The target was the replicative helicase loader/inhibitor from Priestia: MKKIEVIDLLDHLSRIYLGRFKPDERTLDAWYFHLASEKKDEIFNNLKAYVAINKFPPVVSDLLSNQSNLRYFDFDKNFSSGGLDNESKD

The starting design was a 64-residue minibinder: QEDAFHLIRIALLRIVRENDNLSDDQVDRIIEIGSGVYDEALRQDASPEEFIRRMERAIRRILA

Folding the sequences together gives this model.
Amino acid sequence: MKKIEVIDLLDHLSRIYLGRFKPDERTLDAWYFHLASEKKDEIFNNLKAYVAINKFPPVVSDLLSNQSNLRYFDFDKNFSSGGLDNESKD
Amino acid sequence: QEDAFHLIRIALLRIVRENDNLSDDQVDRIIEIGSGVYDEALRQDASPEEFIRRMERAIRRILA
Repeated sequence: MKKIEVIDLLDHLSRIYLGRFKPDERTLDAWYFHLASEKKDEIFNNLKAYVAINKFPPVVSDLLSNQSNLRYFDFDKNFSSGGLDNESKD
Repeated sequence: QEDAFHLIRIALLRIVRENDNLSDDQVDRIIEIGSGVYDEALRQDASPEEFIRRMERAIRRILA
């Protein structure tokens, strides 16, 4: 992703999560470090899916394209014990 | 500051609507210059609108 595209992503999140997500230049630097190699369309699609069901702002790993729970849709066999976050996050 | 980054972001997104070919180096330079423009506007007690106008002029000069 280009840096301007990451800025647009952070702007979307600040508008969606009013007062709960306030990105600054350090936020941009940290998110760009992880998103620079990603494809814009994939990240914005993951954004749409995340914000539809989550009350709290994402961390960058929630939007990464290689999240297994977004692609494979593991059912009860990858049984989460209620306390585990995403297993594929960095 | 949070406020400076927010105002720089607004100016950047306005320019993106006019020109969708900003390189990462251009964005980095705009953020660097924007921090200086913000500090000067704050010292002069300039309005947020005046800061945005100064930022838009600075961005267009970088892109020219």

The site centred on the target's K3, I4, I7, D8 and D11, together with its P23, D24, E25, L28 and Y32. The binder covered it with its first two helices and the loop between them. All structures and outcomes here were computed rather than measured, by comparing how a model rated the predicted interfaces.

The first mutant paired R9Y with D28S. Binder R9, in helix 1, had rested on target I7 and formed a salt bridge with target D11, while binder D28, in helix 2, bridged to target K3. Predicted affinity was far lower than for the starting design, which served as the baseline. The mutant could not be placed reliably. Both charge pairs had been removed at once, so neither could be singled out.

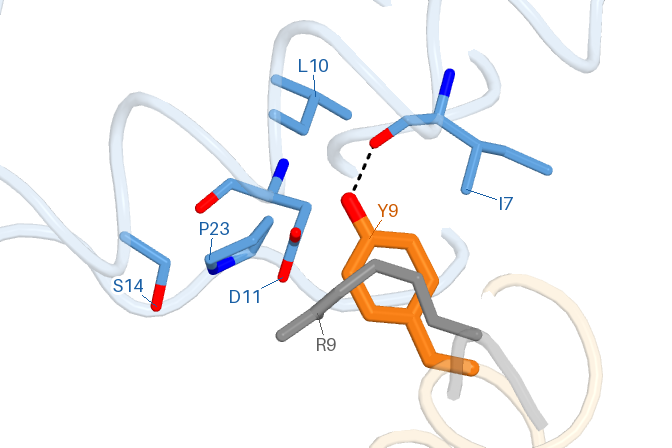
R9Y near target I7, D11 and P23, with the old side chain in gray, the new one in orange and target residues in blue. Throughout, dashed lines are the polar contacts of just the one model drawn; the text follows the consensus of the predictions, so the two can differ.

R9Q alone replaced the same arginine, the partner of target I7 and D11. It was predicted to be neutral and was not kept. Glutamine still touched both residues and hydrogen-bonded to the backbone of target I7, which may have offset the missing salt bridge.

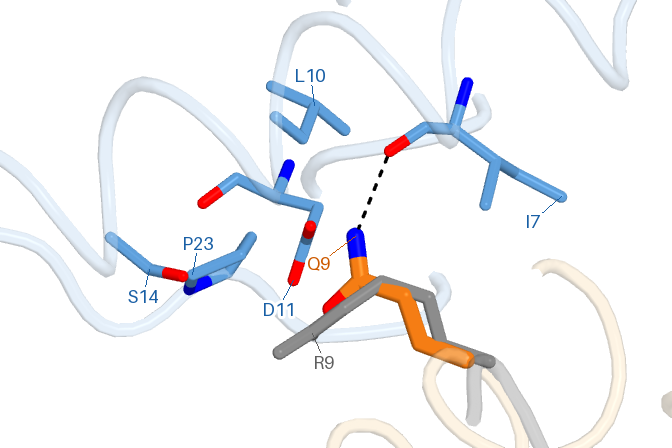
R9Q beside target I7, L10 and D11.

Next came D20E with D28N. The binder's loop residue D20 had only grazed target K2, whereas its D28 paired with target K3. This mutant scored below the baseline, and its placement was uncertain. Asparagine has roughly the shape of aspartate without the charge, so the lost salt bridge was a plausible cause, although D20E could have contributed.

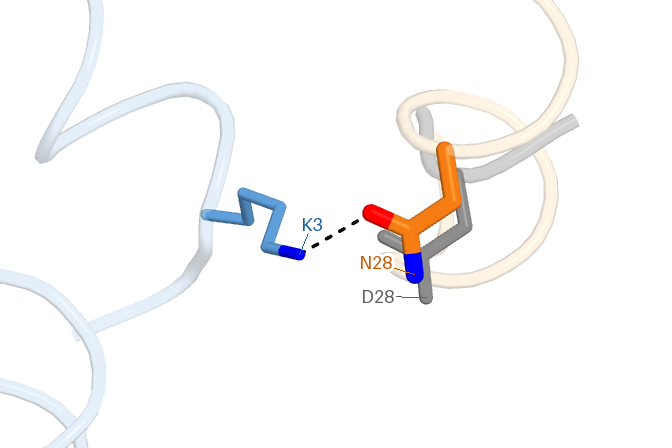
D28N beside target K3.

R9P put proline where the binder's arginine had met target I7 and D11. Predicted affinity fell sharply, and no dependable complex emerged. Since glutamine had been tolerated, the likely problem was the backbone: proline lacks the amide hydrogen that a helix uses and tends to kink it.

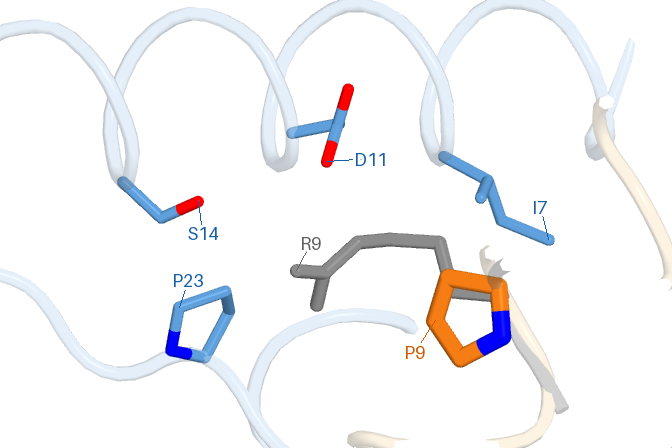
R9P laid onto the earlier design's pose, with target I7, D11, S14 and P23.

D20Y and D24E were tried together. Binder D20 lay at the fringe near target K2, while binder D24 sat against target K3 and Y32, hydrogen-bonding to the lysine's backbone and to the tyrosine. Predicted binding was greatly reduced, leaving the new contacts unresolved. Glutamate's extra methylene may have pushed the carboxylate out of position, but the bulky tyrosine at binder position 20 was not tested separately.

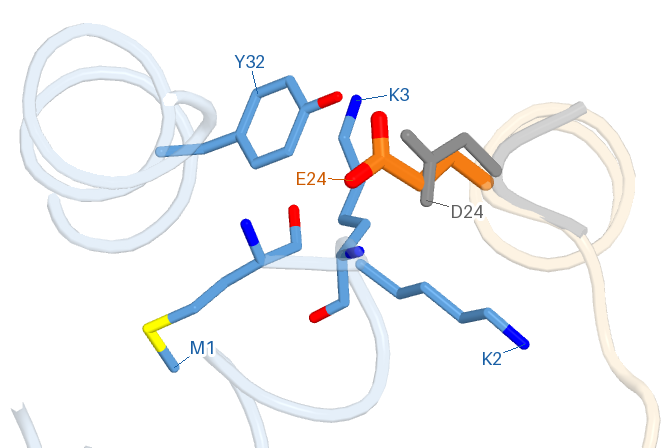
D24E laid onto the earlier design's pose, with target K2, K3 and Y32.

I31T changed a helix 2 residue that had leaned against target E25. The mutant scored far below the baseline and had no trustworthy placement. A glutamate offers nonpolar carbons as well as a charge, and the smaller, more polar threonine probably covered them less well.

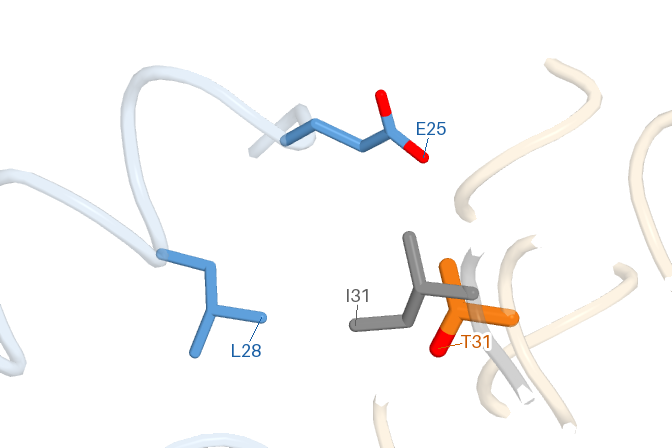
I31T near target E25 and L28.

F5L was combined with D20N. Binder F5, in helix 1, had spread across target P23, D24, E25 and L28, while binder D20 merely brushed target K2. The pair was predicted to be strongly deleterious, and the model did not settle on a complex. Leucine may have been unable to fill the space of the flat ring, though its effect was not separated from that of D20N.

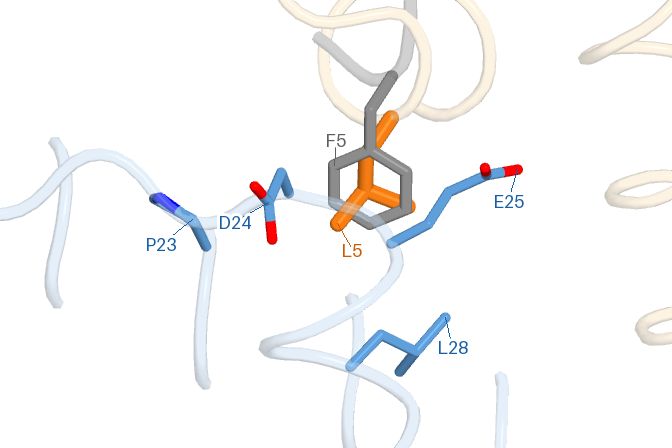
F5L among target P23, D24, E25 and L28.

L22Q and V27Q replaced binder residues that had both touched target I4, with V27 also meeting target K3. Predicted affinity was much lower, and the binding arrangement was unclear. Surrounding an isoleucine with polar amides probably weakened a hydrophobic cluster, through either substitution or both.

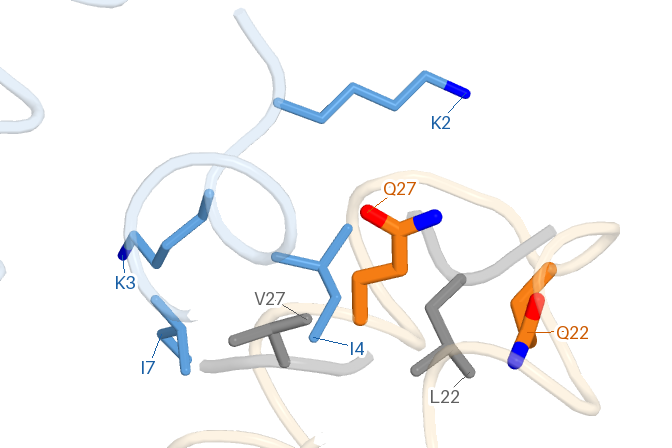
V27Q and L22Q near target K2, K3, I4 and I7.

L22I exchanged the binder's loop leucine, which had lain against target I4, for its isomer. Predicted affinity rose, and this mutant became the baseline. Binder I22 no longer made that packing contact, but its backbone hydrogen-bonded to target K2. Isoleucine branches closer to the main chain, which may have favored a loop shape suited to that bond.

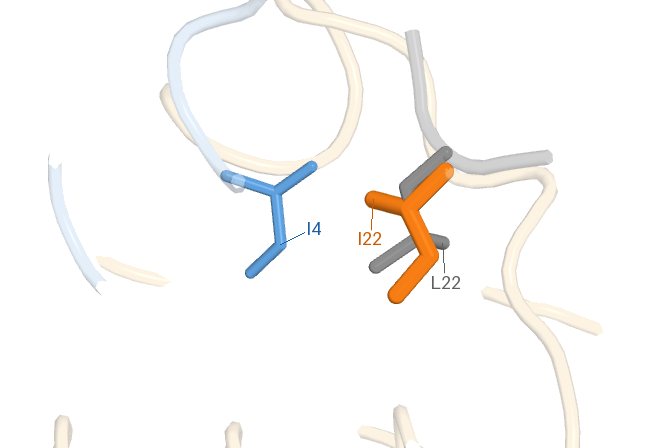
L22I beside target I4.

L7G, in helix 1, and A46I, in a loop, altered binder positions with no lasting contact with the target. Predicted binding was essentially unchanged, and neither was retained. The new residues also stayed off the interface, which probably accounted for the result.

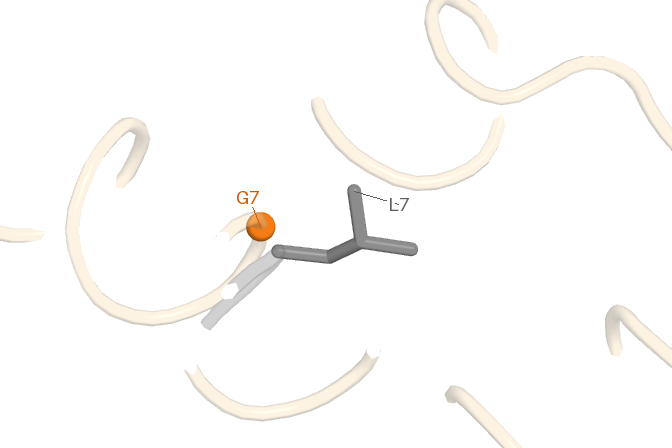
L7G, with no target residue close enough to be drawn.

D25A, in helix 2, and A64Q, at the binder's C-terminus, also involved residues that had not consistently touched the target. The mutant scored above the baseline, and both substitutions were carried forward. Neither new residue engaged the target, so the contacts did not explain the gain. Alanine favors helices more than aspartate does, but D25A was never tested alone.

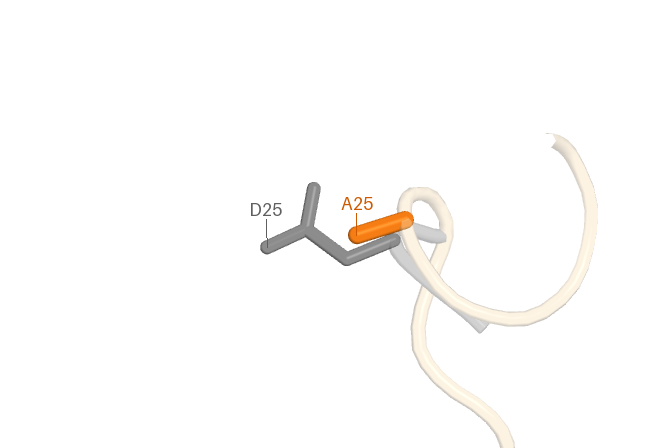
D25A, with no target residue within drawing range.

E2A shortened a helix 1 glutamate that had rested against target K22. The substitution was predicted to be neutral, so the baseline stood. Binder A2 only skimmed target P23 and D24, while binder I22 regained contact with target I4. The glutamate's contact was apparently dispensable.

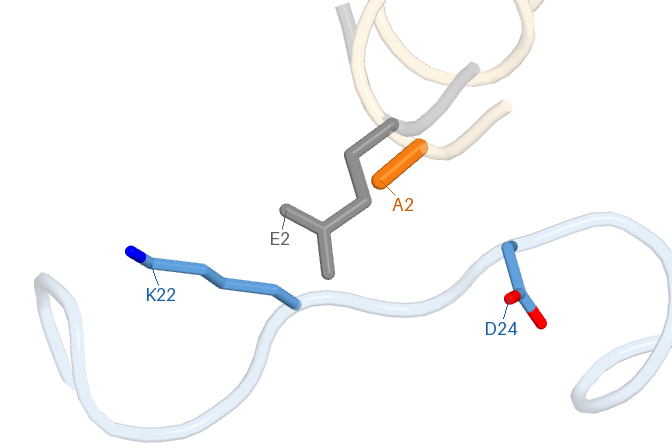
E2A near target K22 and D24.

E2F replaced that same neighbor of target K22 with an aromatic ring. Predicted affinity stayed about level, and the substitution was dropped. Binder F2 found no stable partner, suggesting that this edge of the site had little use for added bulk.

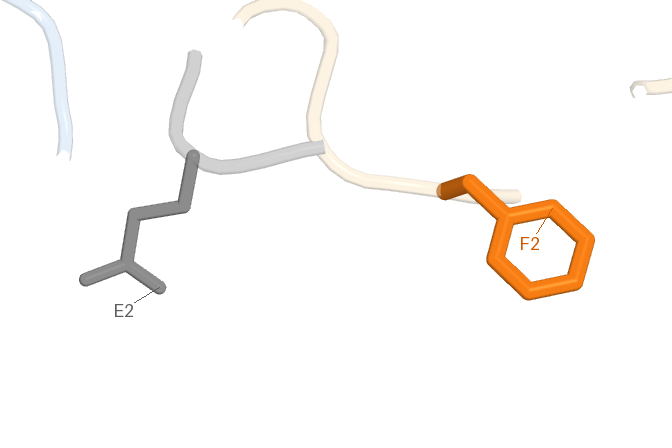
E2F, with the old binder laid onto the new pose and no target residue close enough to be drawn.

F5I and D28T changed both the binder's ring over target P23, D24, E25 and L28 and its salt bridge to target K3. Predicted affinity fell steeply, with no reliable complex to inspect. This matched the earlier losses involving these positions, although neither was ever changed alone.

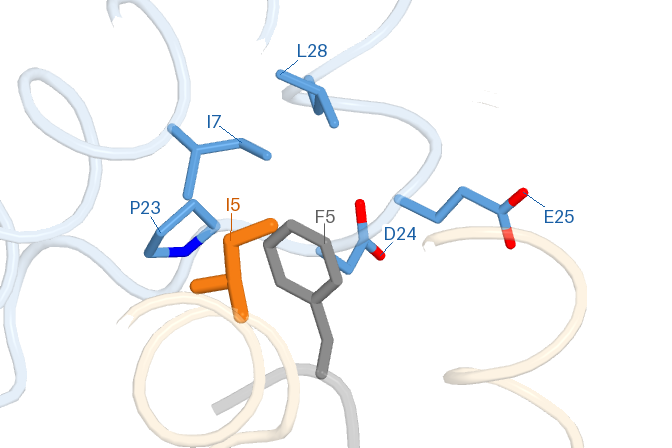
F5I among target I7, P23, D24, E25 and L28.

E2A was then paired with R9T. Binder E2 had touched target K22, and binder R9 had contacted target I7 and bridged to target D11. Predicted binding was improved, and both substitutions entered the baseline. Binder T9 fitted against target I7 and D11 without a salt bridge, and binder A2 lightly brushed target K22, P23 and D24. Elsewhere, binder I22 recovered its contact with target I4, and binder L13 lost one with target I7. Because E2A alone had been neutral, the gain seemed to depend on R9T, at least alongside that alanine. A compact threonine may have covered the patch while giving up less flexibility than arginine or glutamine.

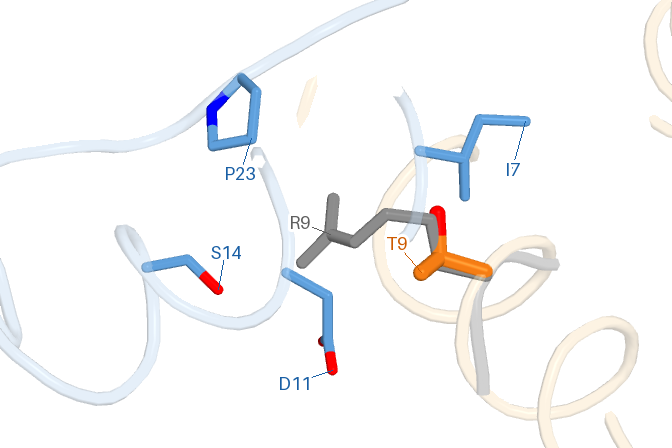
R9T beside target I7, D11, S14 and P23.

A58V enlarged a residue in the binder's helix 3 that lay outside the interface. It was predicted to be beneficial and was kept. Valine made no persistent target contact either, so any explanation, such as tighter packing within the binder, remained a guess.

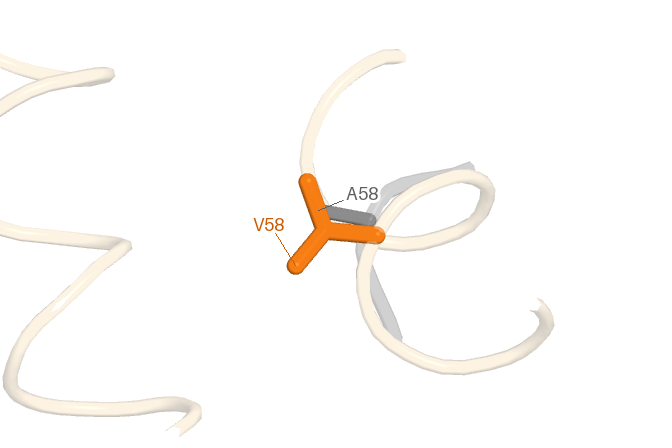
A58V, with no target residue near enough to appear.

P48D altered another helix 3 position without a regular partner on the target. The mutant scored about level with the baseline and was set aside. Aspartate likewise remained clear of the interface.

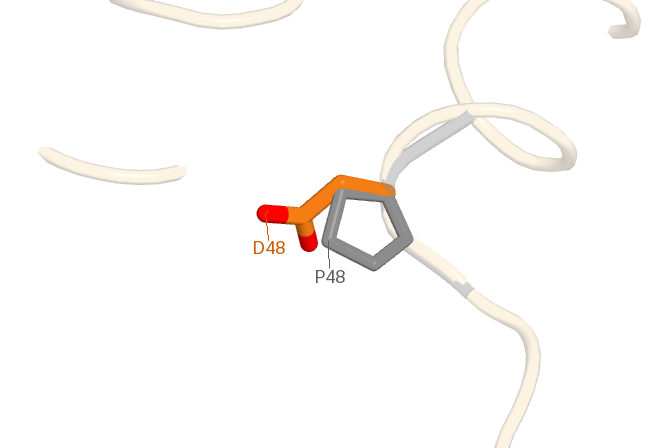
P48D, with no target residue close enough to be shown.

S35R lengthened a helix 2 residue that had made no sustained target contact. Predicted binding was effectively unchanged, and the baseline was retained. Binder R35 did form a salt bridge with target E25, but the cost of desolvating and ordering the charged side chains may have cancelled its benefit.

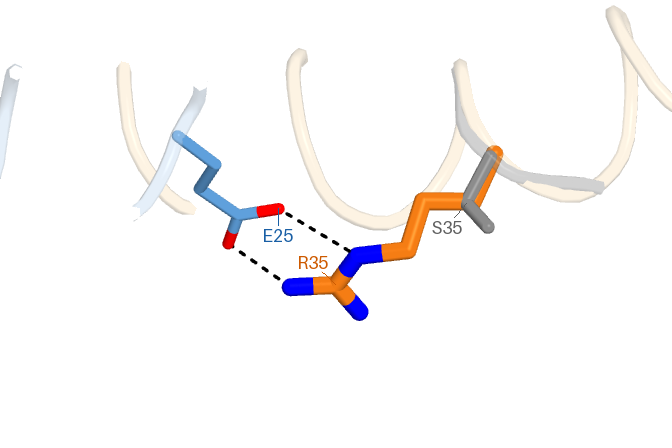
S35R beside target E25.

The best design overall carried E2A, R9T, L22I, D25A, A58V and A64Q: QADAFHLITIALLRIVRENDNISDAQVDRIIEIGSGVYDEALRQDASPEEFIRRMERVIRRILQ

Its predicted affinity was far higher than that of the starting design, and its interface was modelled with confidence. Target K2 was now hydrogen-bonded by binder N21 as well as by the backbone of binder I22.

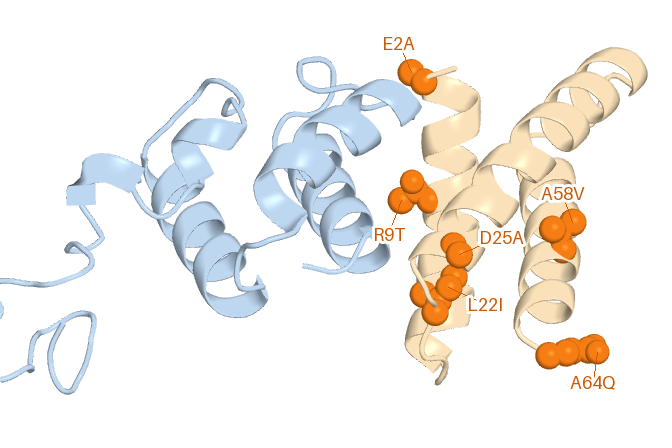
The whole final complex, with the target in pale blue, the binder in pale orange and side chains that differ from the start as orange spheres.

Taken together, the predictions favored a binder that enclosed target I4 with nonpolar side chains at positions 12, 16 and 22, with isoleucine preferred at 22. They also favored keeping binder L13 against target D8 and D11, binder V27 against target K3, binder I31 against target E25, and the ring of binder F5 over target P23, D24, E25 and L28. Aspartates suited binder position 24, for hydrogen bonds to target K3 and Y32, and position 28, for the salt bridge to target K3. Support for binder positions 5, 24, 27 and 28 came from paired substitutions, and positions 12, 13 and 16 were never varied. At binder position 9, threonine did best, in company with A2, and a positive charge was unnecessary. The predictions argued against proline in the middle of helix 1, polar replacements at the hydrophobic contacts, and changes to the ring or the anchoring aspartates, while an extra salt bridge to target E25 brought no predicted gain.